Designing a minibinder against an actinomycete Nudix hydrolase domain

A tryptophan on a target loop, close in sequence to two histidines, was the most distinctive residue of this site. The target was a Nudix hydrolase domain-containing protein from Actinomycetota, and the binder had 82 residues. All structures were computed, and every change in binding is a prediction rather than a measurement.

Target sequence: MPGSGDGWITLASGRVMWGRYGAAGLLLCHRDDKATDRVLLARRAHWVHGGNGLWSVPGGAIDAEESPVEAALREFDEEIGAVPPGWRLAGIHEVVVEPGVWSYHTCCAFVDERPHYDATLSLENDEAQWWTIDELTDLPLFGPFEDALPDLLRILTAER

Starting binder: MTEEEKREIEFLKKNKDKIPQLKNREEFVKFANEVVKKYPSPQIIFFYFGGGVHKIIIFKQEDGGFKLDFLKKYPAELVGLN

Here is the predicted structure of the unmutated complex.
Amino acid sequence: MPGSGDGWITLASGRVMWGRYGAAGLLLCHRDDKATDRVLLARRAHWVHGGNGLWSVPGGAIDAEESPVEAALREFDEEIGAVPPGWRLAGIHEVVVEPGVWSYHTCCAFVDERPHYDATLSLENDEAQWWTIDELTDLPLFGPFEDALPDLLRILTAER
Amino acid sequence: MTEEEKREIEFLKKNKDKIPQLKNREEFVKFANEVVKKYPSPQIIFFYFGGGVHKIIIFKQEDGGFKLDFLKKYPAELVGLN
């Protein structure tokens, strides 16, 4: 069994990060026949210490010997539910916090359907919903996701 | 696996009959409220939910509620639960 990435790591800056090998999340996008993109976000549970009530990409710590895509898929399955078959990777956005030590990866993928995930949510999230890109401006977003959003949208639009 | 993870798995195996098995969110909320009422804050707890054993740290809030962080999840079969 590969080693768990769960654990605290102290960066050279003194910052303490969760995840010994960095973190990854899965941003699912559905593009309909009118070219309208919708992304799946989860609202962090009200009982979670940080970022509660904010919408973000589902994700978590990368395990040892796990790729960012593998981690993103595993965390999504654990937190949200089954990823639709036939998904395809559009790109990976990486925020390097400390080179060679810690990065956060957002794996962007297209799917051909939009499941409802209400019945399969883990305790980490209170809600999961599909939002159009325009609707995102009205949501309270988790800061790191909000900061990454222009780059994430570039990845999604490049796939046109 | 780390040595700490190996020790936790052995501990969970030896105590699997004592691991709370929670079926839904309502049972989790009841369990969490009981923990913060009975034990000092913060408290590390283990429980089964949704096919795995979760390790969390739970904090009592001034209003009597709780906040928590998820620390680790073990597959149920790794600790002897099915």

The binder's third strand paired with the backbone of target W47 and H49, while side chains from its sheet and second helix gathered around target W47 and L123. Each variant was compared with the baseline, the best design up to that point. All swaps were in the binder.

P20A, L68V and K72N were predicted to boost binding and became the baseline. V68, a residue well suited to strands, kept leucine's backbone hydrogen bonds to target W47 and H49. N72 removed a positive charge near target R20, plausibly easing repulsion, while position 20 had no lasting contact either way. No swap could be credited alone.

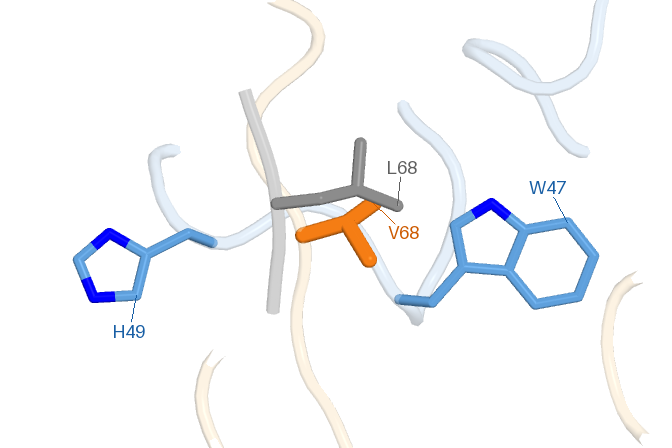
L68V beside target W47 and H49, with the old side chain gray, the new one orange and target residues blue. Only one of the repeated predictions is pictured each time, with dashes for its possible hydrogen bonds; the text follows the consensus of the predictions, so the two can differ.

V68L with L78H was predicted to diminish binding sharply, leaving no reliable pose. Leucine at 68 had already paired with the target in the starting design, so suspicion fell more on the polar histidine replacing L78, which had rested against target M1.

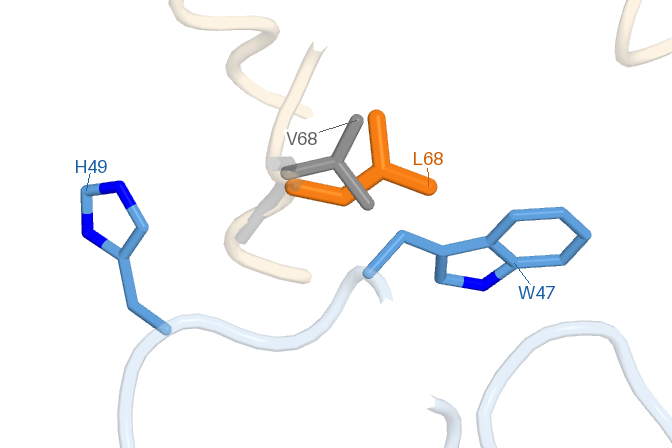
V68L with target W47 and H49.

F28H and F70H together greatly diminished predicted binding. Binder F28 had lain against target W47 and L123, and F70 against L123 and E124. The variant could not be placed confidently, perhaps because smaller, more polar rings covered this greasy patch poorly.

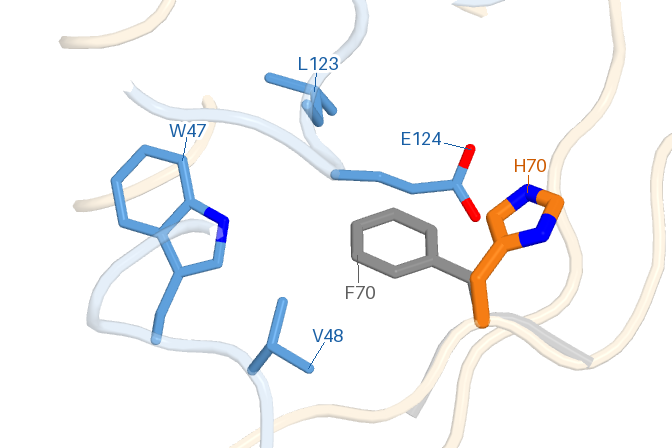
F70H, overlaid on the earlier pose, with target W47, V48, L123 and E124.

For F47L, F66K and K67E, the prediction was again much diminished binding, without a dependable pose. Binder F47 had touched target L123, F66 had touched W47, and K67 had hydrogen-bonded to the H46 backbone. Losing aromatic surface and reversing a charge could each have contributed.

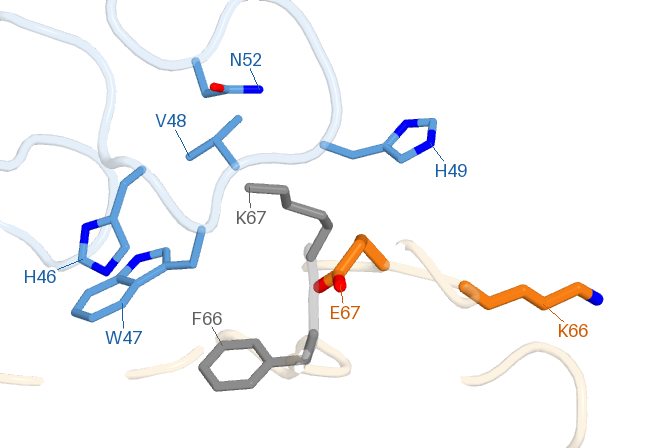
K67E and F66K, overlaid on the earlier pose, with target H46, W47, V48, H49 and N52.

V29L, F49I and F59E were predicted to diminish binding. Binder L29 still reached target W47, and I49 still reached L123, but E59 lost the phenylalanine's contact with target H49. That lost ring was the most visible explanation, though it was not tested alone.

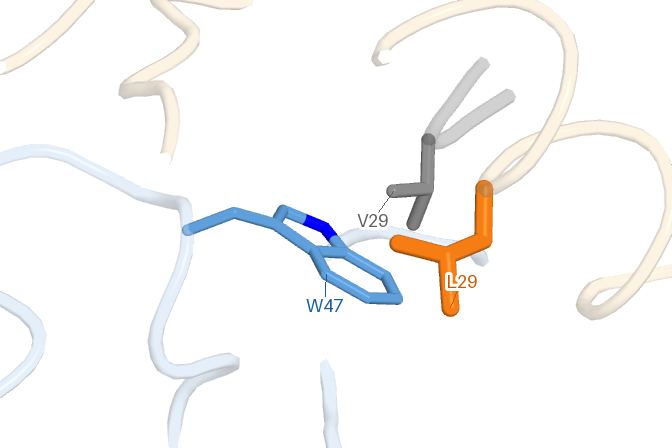
V29L next to target W47.

Combining F59K, F66M and L71K diminished predicted binding severely, and no trustworthy pose emerged. The rings against target H49 and W47 were both gone, and a charge replaced a leucine that had grazed target W18. Flexible chains may have substituted poorly for flat rings.

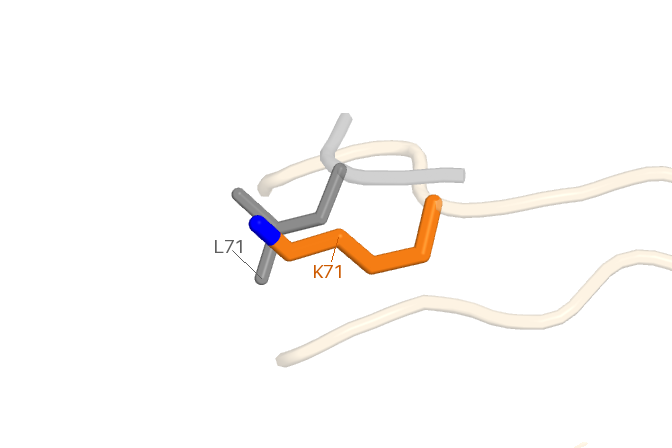
L71K, with no target residue near enough to draw.

F66L, K67Y and D69E were predicted to diminish binding steeply. These neighbours on the pairing strand had contacted target H46, W47 and H49, and their replacements gave no credible pose. Every variant lacking F66 had fared badly, though always with other swaps present.

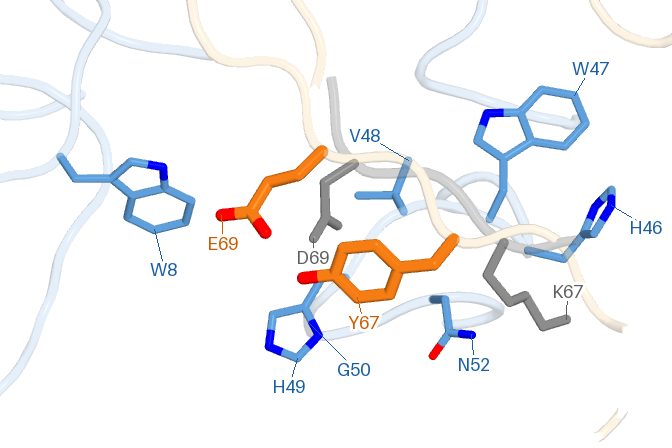
K67Y and D69E with target W8, H46, W47, V48, H49, G50 and N52.

With F28K and F47A, predicted binding was greatly diminished and the pose uncertain. Both phenylalanines had covered target L123, so a charge and a methyl group probably left it without a suitable hydrophobic partner.

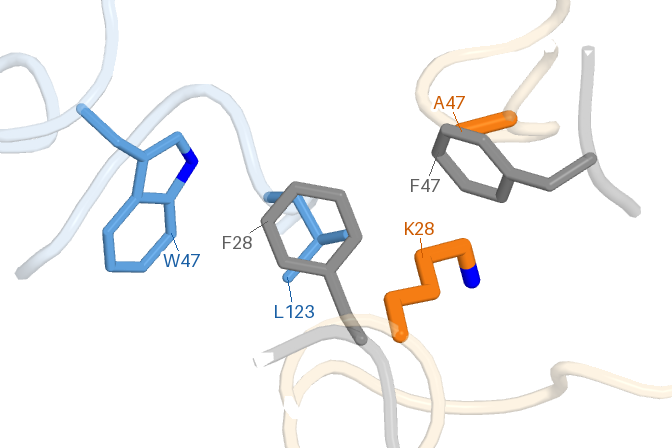
F28K and F47A with target W47 and L123.

F28Y and F47W were also predicted to diminish binding heavily. Both positions stayed aromatic, yet no convincing pose formed. The space around target L123, or the binder's own core, may not have accommodated an added hydroxyl and a larger ring together.

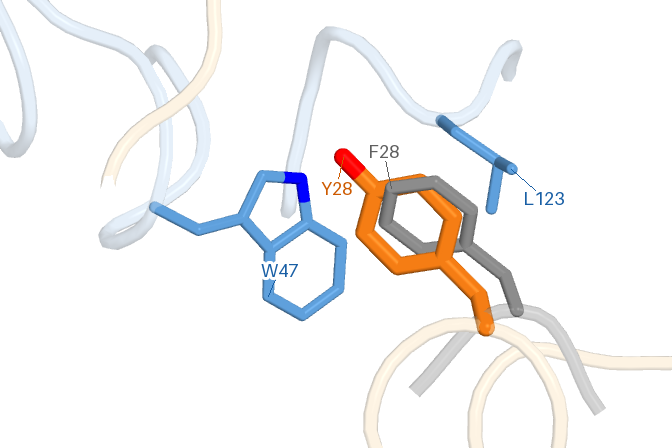
F28Y with target W47 and L123.

The pairing of F28L and V68A left predicted binding far diminished, with no secure pose. Both swaps shrank side chains that had touched target W47. Alanine can make the same backbone bonds as valine but favors strands less, which may have loosened the pairing.

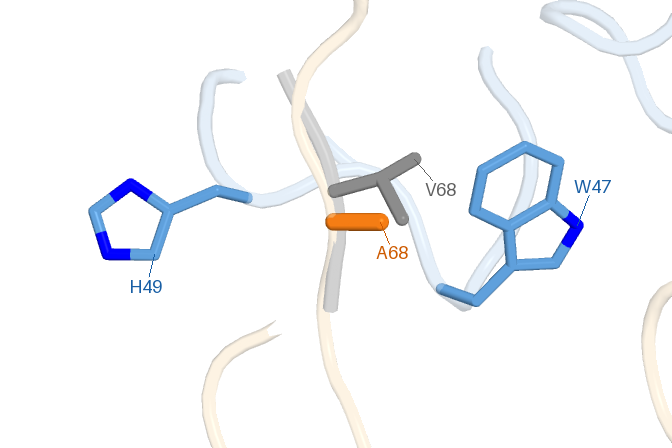
V68A with target W47 and H49.

G50K, G52F and K67L were predicted to boost binding and were carried forward. Binder L67 gave up the hydrogen bond to target H46 but stayed against W47 and H49, whose rings suit a nonpolar neighbour. Binder D69 gained a hydrogen bond to H49. Where the glycines had made no steady contact, K50 brushed target A119 and F52 brushed E78. Their separate contributions were unresolved.

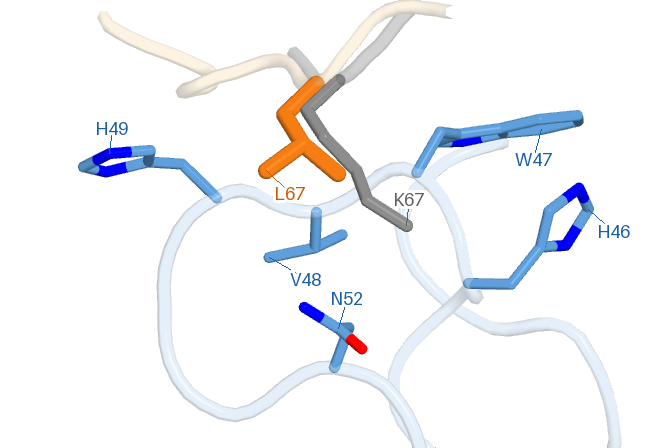
K67L with target H46, W47, V48, H49 and N52.

R25H with L67M diminished predicted binding. M67 kept leucine's partners, but the shorter, largely neutral H25 lost the salt bridge to target D126 and the hydrogen bond to the N125 backbone, retaining the one to S122. The bridge from binder E5 to target R20 also disappeared. New contacts, including one from binder K50 to the target T120 backbone, apparently did not compensate.

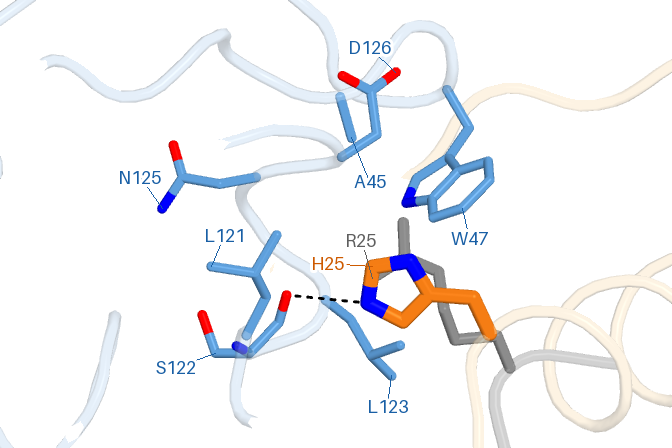
R25H with target A45, W47, L121, S122, L123, N125 and D126.

E5Y, F28L and N72K left predicted binding about level and were not kept. Y5 lost the bridge to target R20, but binder E4 took it over. K72 shifted from target D6 toward W18, binder K73 bridged to target E124, and D69 lost its hydrogen bond. L28 still met target W47 and L123, suggesting that V68A, or the different baseline, lay behind the earlier loss with F28L.

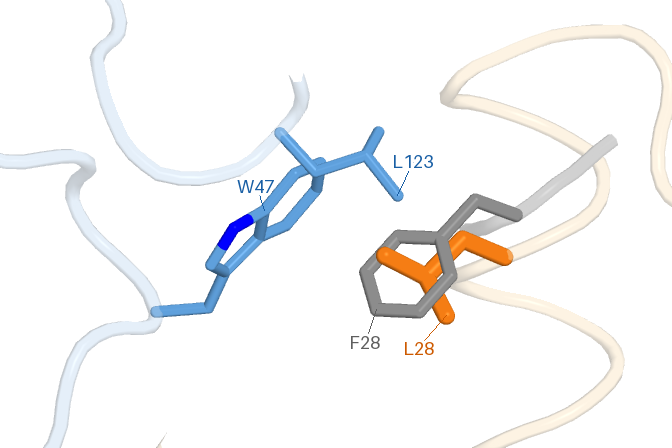
F28L with target W47 and L123.

T2D and H54Q were predicted to boost binding, giving a new baseline. Threonine had only skimmed target R20, whereas aspartate formed a salt bridge with it. Binder F70 also reached target W47, and K73 gained a backbone hydrogen bond to target D6. Position 54 had no steady contact before or after, making the charge pair the likelier cause, though it was not isolated.

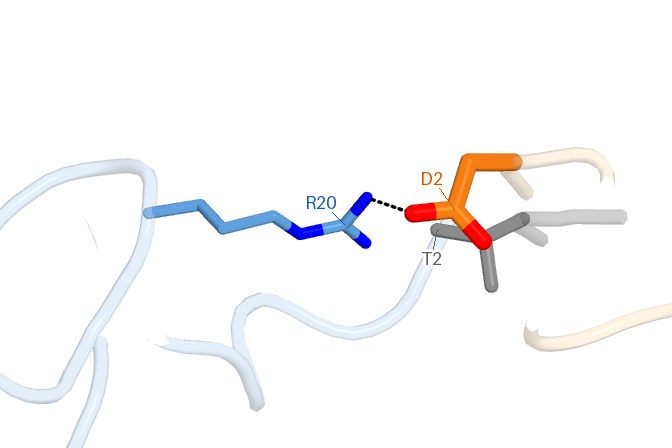
T2D beside target R20.

F11E and N33E made little difference to predicted binding and were set aside. Neither helical position held a contact with the target before or after, consistent with that result.

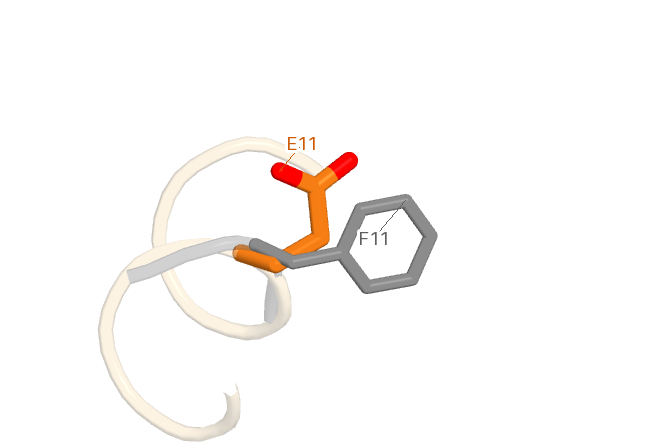
F11E, with no target residue within drawing range.

The best design overall carried T2D, P20A, G50K, G52F, H54Q, K67L, L68V and K72N. It had a confidently modelled interface and was predicted to bind far better than the start.

Final binder: MDEEEKREIEFLKKNKDKIAQLKNREEFVKFANEVVKKYPSPQIIFFYFKGFVQKIIIFKQEDGGFLVDFLNKYPAELVGLN

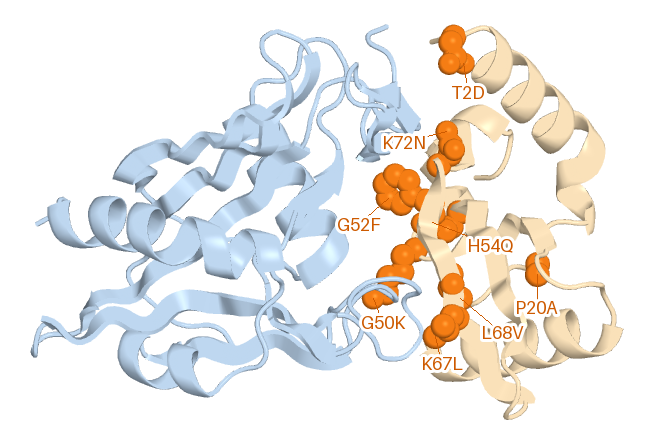
The final complex, with the target pale blue, the binder pale orange and side chains changed from the start as orange spheres.

The predictions favored a binder strand paired with target W47 and H49 through V68, surrounded by hydrophobic side chains. Binder F28, V29, F66, L67 and F70 enclosed target W47, while F28, F47, F49 and F70 covered L123. Leucine could serve at 28 in one setting. Target H49 was best accompanied by binder F59 and a hydrogen bond from D69. At the rim, the predictions favored arginine at binder 25 for target D126 and the nearby backbone, and acidic residues at 2 and 5 for target R20. Although swaps were only tested in groups, they argued against charged or polar replacements for the central phenylalanines, enlarging 28 and 47 together, and probably alanine at 68.